A minibinder against the S23 ribosomal protein

The target is the S23 ribosomal protein from Bacteroidota, or possibly one domain of it: MGFKFEKLIAWQKALGLSADIHELTLNFPQDEKYILTSQIKRAADSINLNIAEGSTGQTNKQFSVFLGYAIRSGIEVIACLHTAKKRGLIDLENFNKNYDRTEEVIKITQGLRNSLRNGDQSVD

The starting binder has 67 residues: DRYGFIQAGIFFLDQHDIDVEKVTAEEFQALVLKLAPKGTNFFKYMKSLSKKEAQSFFDDLKKKYLQ

The binder's first helix lies across a largely nonpolar surface made of target L8, I9, F63, I108 and L112, bordered by K4 and K7. Binder residues 39 to 42 follow the target from N114 to G119, where a helix gives way to a loop, mostly through backbone hydrogen bonds. From the binder's fourth helix, K64 and Y65 reach target I9 and K7.

Every structure and every gain or loss in binding here is computed, with no measurement to confirm it. Each mutant is made from, and compared with, the best design so far, called the template.

Q7F is predicted to be very harmful. The binder's glutamine lies against target I9 and L112 while hydrogen bonding to the backbone of A10 and I108. A phenyl ring cannot make those bonds, which is a likely cause, though the mutant cannot be placed reliably enough to read its contacts.

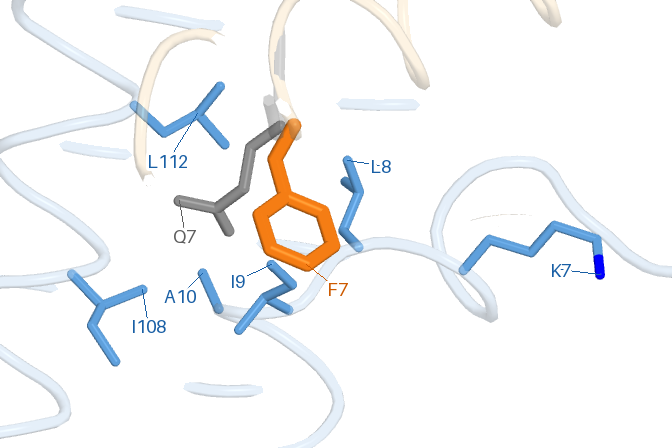
Q7F laid onto the template's pose, with the old side chain gray, the new one orange, and target residues including I9, A10, I108 and L112 blue. Here and below, any dashes link polar atoms that lie close in one sampled model; the text follows the consensus of the predictions, so the two can differ.

Q7Y is also predicted to do great harm, and its placement is likewise uncertain. Adding a hydroxyl to the ring rescues nothing, so the site seems to need the size and bonding geometry of the amide.

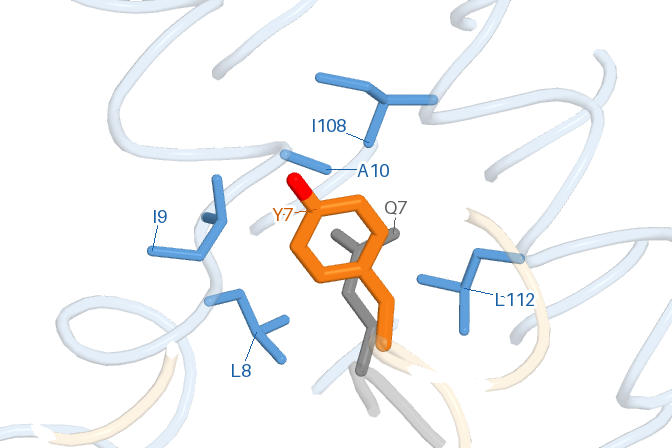
Q7Y beside target L8, I9, A10, I108 and L112.

F42T, in the binder's third helix, comes out as harmful in the prediction. The backbone bond to target S115 survives and threonine adds another to that residue, but binder T40 loses contact with target L116. The ring may help shape this stretch of the binder.

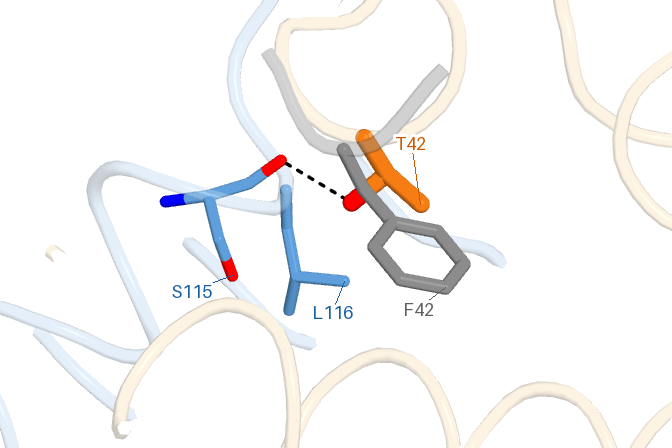
F42T with target S115 and L116.

Y3I is predicted to be helpful and becomes the template. Tyrosine rests on target I9 and I108, whereas isoleucine only grazes them, and binder N41 loses a hydrogen bond to target S122. An aliphatic side chain is reasonable beside two isoleucines, but the contacts do not explain the gain.

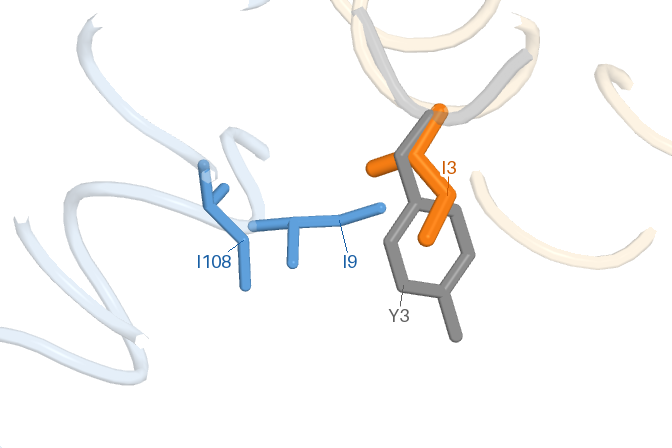
Y3I with target I9 and I108.

For F11H/T40N, the prediction is harmful. Histidine keeps the contact with target F63 and trades packing against S55 for hydrogen bonds to K4 and N60. Asparagine retains a backbone bond to target N118 but gives up threonine's packing against L116 and R117. Either loss could be responsible.

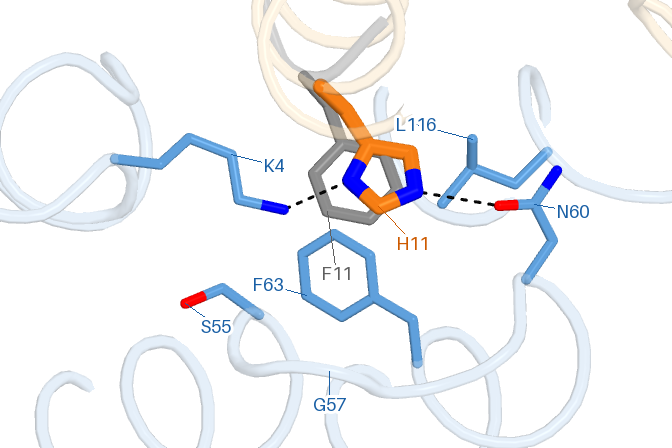
The F11H swap among target K4, S55, N60 and F63.

D14Q is predicted to be harmless, with no gain either. Both side chains lie against target K4, and glutamine adds a hydrogen bond to its backbone. The charge seems dispensable here, and the template keeps D14.

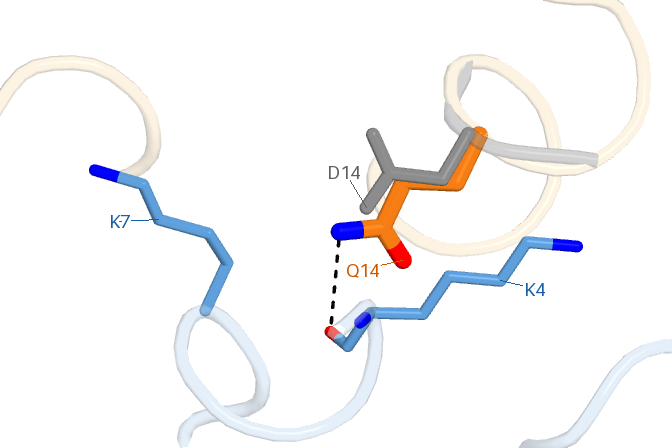
D14Q near target K4 and K7.

F11T is expected to be harmful. Threonine still touches target F63 but no longer reaches S55, and closer contact between binder I3 and target I9 does not compensate. Along with the histidine mutant, this suggests that position 11 needs a large, mostly nonpolar side chain.

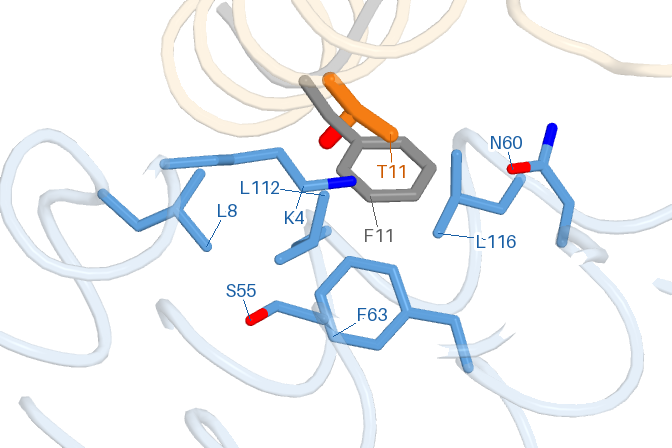
F11T with target residues including S55, N60, F63 and L116.

The pair F11W/K64Q is predicted to be helpful, and both swaps enter the template. Tryptophan keeps the packing against target S55 and F63, extends to L116 and hydrogen bonds to N60. Glutamine stays on target I9, gains a hydrogen bond to Q12 and removes a positive charge near the target's lysines. Binder I3 also settles against target I9. This mutant alone cannot divide the credit between the swaps.

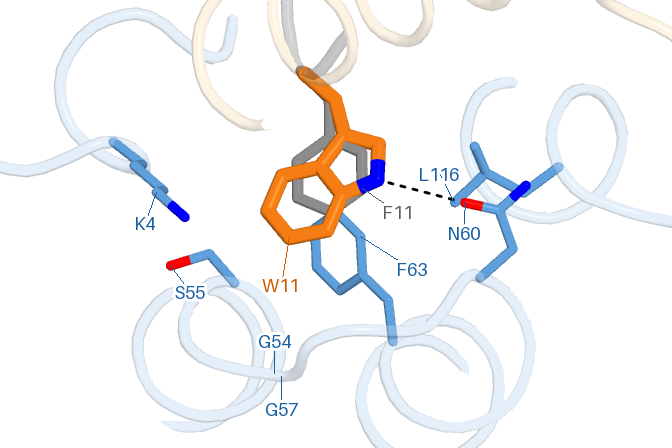
The F11W swap among target S55, N60, F63 and L116.

S56D is computed to be harmless but no better, and is not kept. Neither side chain at this position in the binder's fourth helix makes lasting contact with the target.

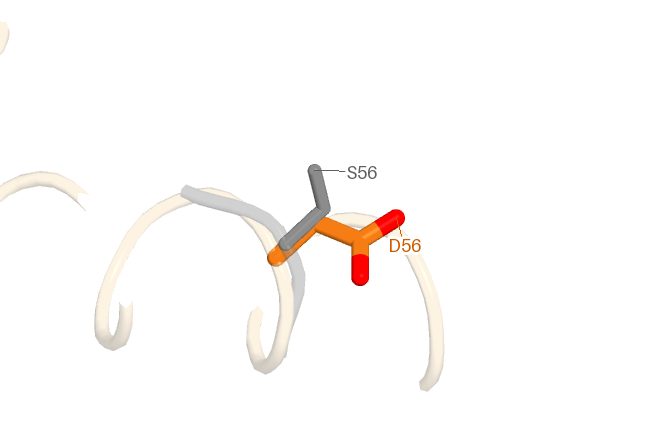
S56D, with no target residue near enough to draw.

N41G is predicted to be harmful. The binder's asparagine lies against target S115 and hydrogen bonds to the backbone of N114 and R117. Glycine offers only main-chain bonds, to target S115 and R117. The cost probably comes from losing the side chain's grip, perhaps along with added flexibility.

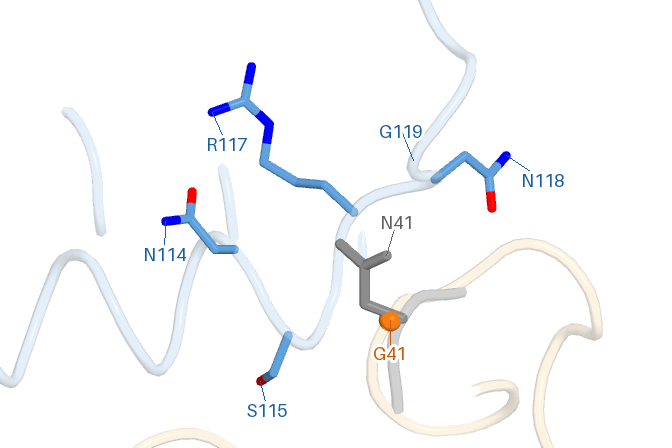
N41G alongside target N114, S115, R117, N118 and G119.

The prediction for G39Y is neutral, so glycine stays. Its backbone bond to target G119 is lost, and tyrosine merely brushes N60, L116, R117 and N118. Binder T40 slips off target R117, while binder N41 gains bonds to the backbone of target S115 and G119. These rearrangements may roughly cancel.

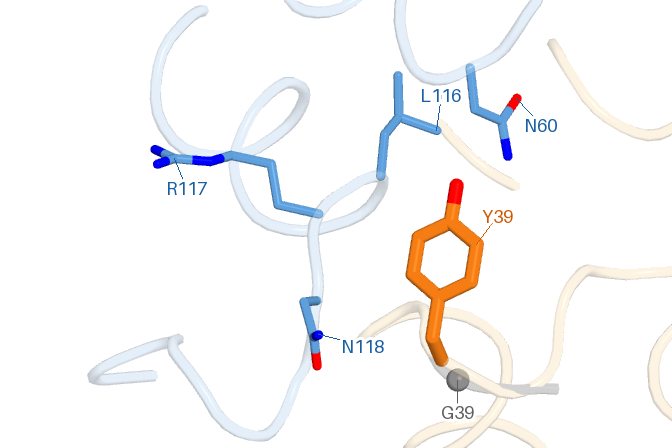
G39Y with target N60, L116, R117 and N118.

Y65D is predicted to be helpful and is carried forward. Tyrosine lies against target K7 and bonds to it through its backbone, whereas aspartate forms a salt bridge with target K4. A carboxylate appears to suit this lysine-bearing edge better than a ring does.

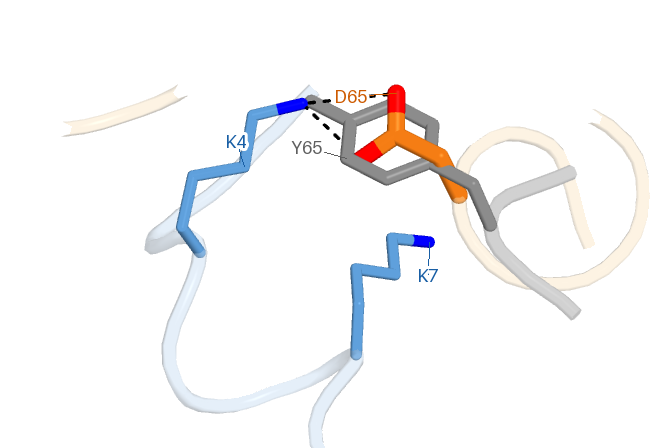
Y65D near target K4 and K7.

K44V is predicted to be severely harmful. The binder's lysine only skims target G119 and D120, and valine makes no steady contact, so local packing explains little. The losses appear elsewhere, in the bonds from binder Q64, D65 and Q67 to target Q12, K4 and K7, respectively. Valine is a poor helix former and may disturb the third helix, or the lysine's attraction to target D120 may help orient the binder.

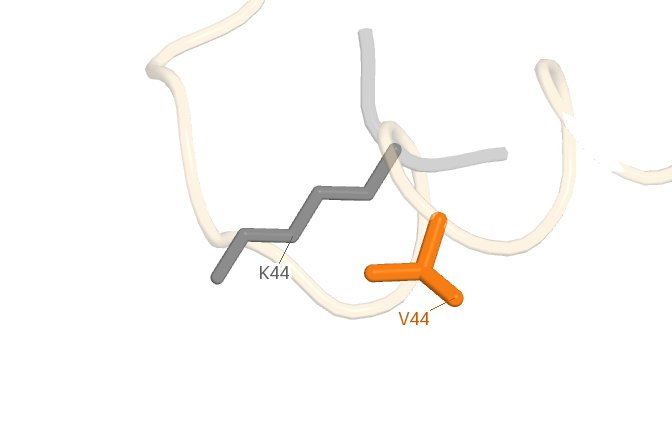
K44V, with the old binder laid onto the new pose and no target residue near enough to draw.

Q64K/D65N also comes out as very harmful in the prediction. Lysine keeps the contact with target I9 but loses glutamine's hydrogen bonds to Q12 and the K7 backbone. Asparagine loses the salt bridge to target K4 and scarcely reaches K7, and binder Q67 lets go of target K7 too. Together the swaps make this end of the binder more positive, which probably sits badly beside the lysines.

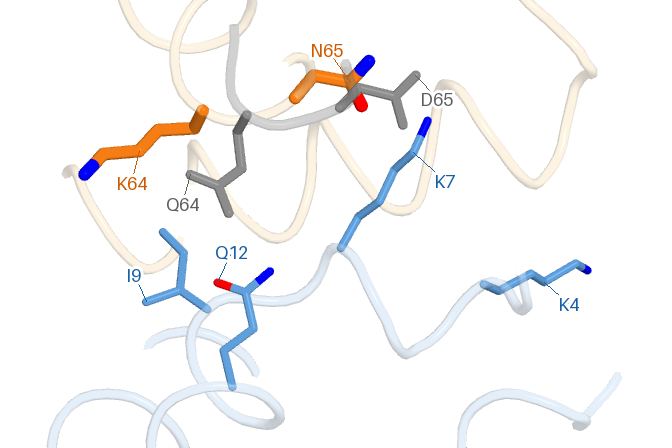
Q64K/D65N with target K4, K7, I9 and Q12.

The reversion W11F is predicted to be harmless, and with nothing gained the template retains tryptophan. Both rings lie against target T59, N60 and F63. Phenylalanine gives up target L116 and replaces the hydrogen bond to S55 with packing, while binder I10 and Q15 pick up target K4 and N60. Since either ring serves, K64Q may have supplied the earlier joint gain, although the template has since changed at position 65.

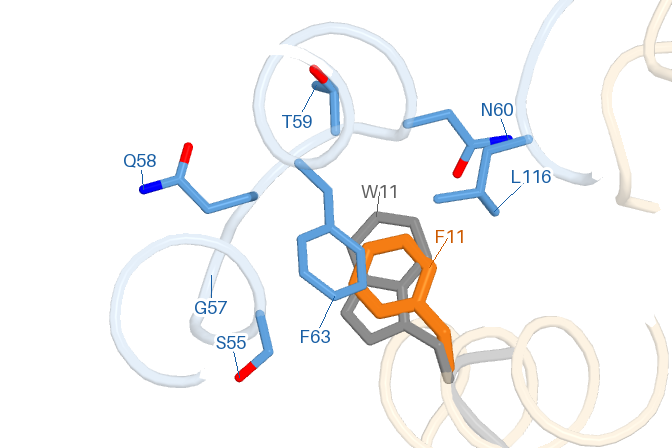
W11F among target S55, T59, N60, F63 and L116.

D65Q is predicted to be harmful. The salt bridge to target K4 gives way to glancing contact with K4 and K7. Binder D14 now pairs with target K4, but that does not make up the loss, which suggests that the position of the negative charge matters.

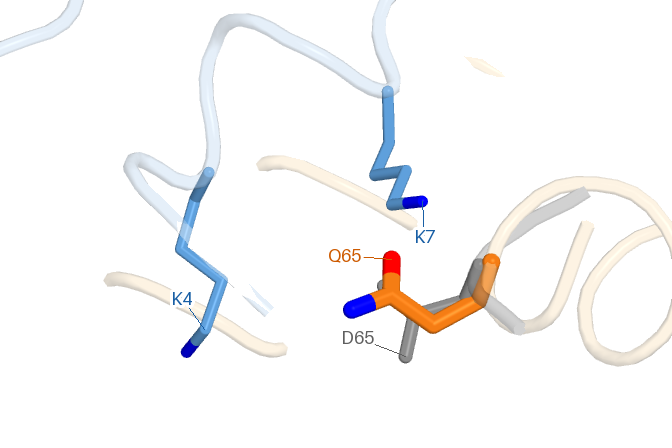
D65Q near target K4 and K7.

The best design overall is Y3I/F11W/K64Q/Y65D, which has a confidently modelled interface and is predicted to bind far better than the start: DRIGFIQAGIWFLDQHDIDVEKVTAEEFQALVLKLAPKGTNFFKYMKSLSKKEAQSFFDDLKKQDLQ

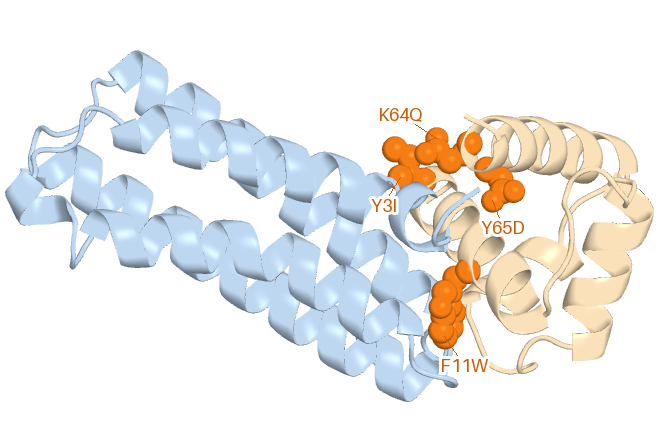
The whole final complex, with the target pale blue, the binder pale orange and the side chains that differ from the start as orange spheres.

On the binder's first helix, the predictions favor glutamine at 7, where it reaches the target backbone amid nonpolar side chains, and a large ring, phenylalanine or tryptophan, at 11 against target F63. Isoleucine is preferred to tyrosine at 3, for reasons that are unclear. Along target N114 to D120, they favor keeping the binder's asparagine at 41 for its bonds to the backbone, as well as phenylalanine at 42 and lysine at 44, even though those two side chains make little direct contact. On the fourth helix they favor a neutral amide at 64, facing target Q12, and a negative charge at 65, facing target K4. Binder positions 14, 39 and 56 each tolerate the one swap tried.

The predictions argue against aromatic rings at binder position 7, a small polar side chain at 11, glycine at 41, threonine at 42, valine at 44, and any shift toward positive charge across 64 and 65. They also give no reason to value an added hydrogen bond for its own sake, least of all when packing is lost along the way.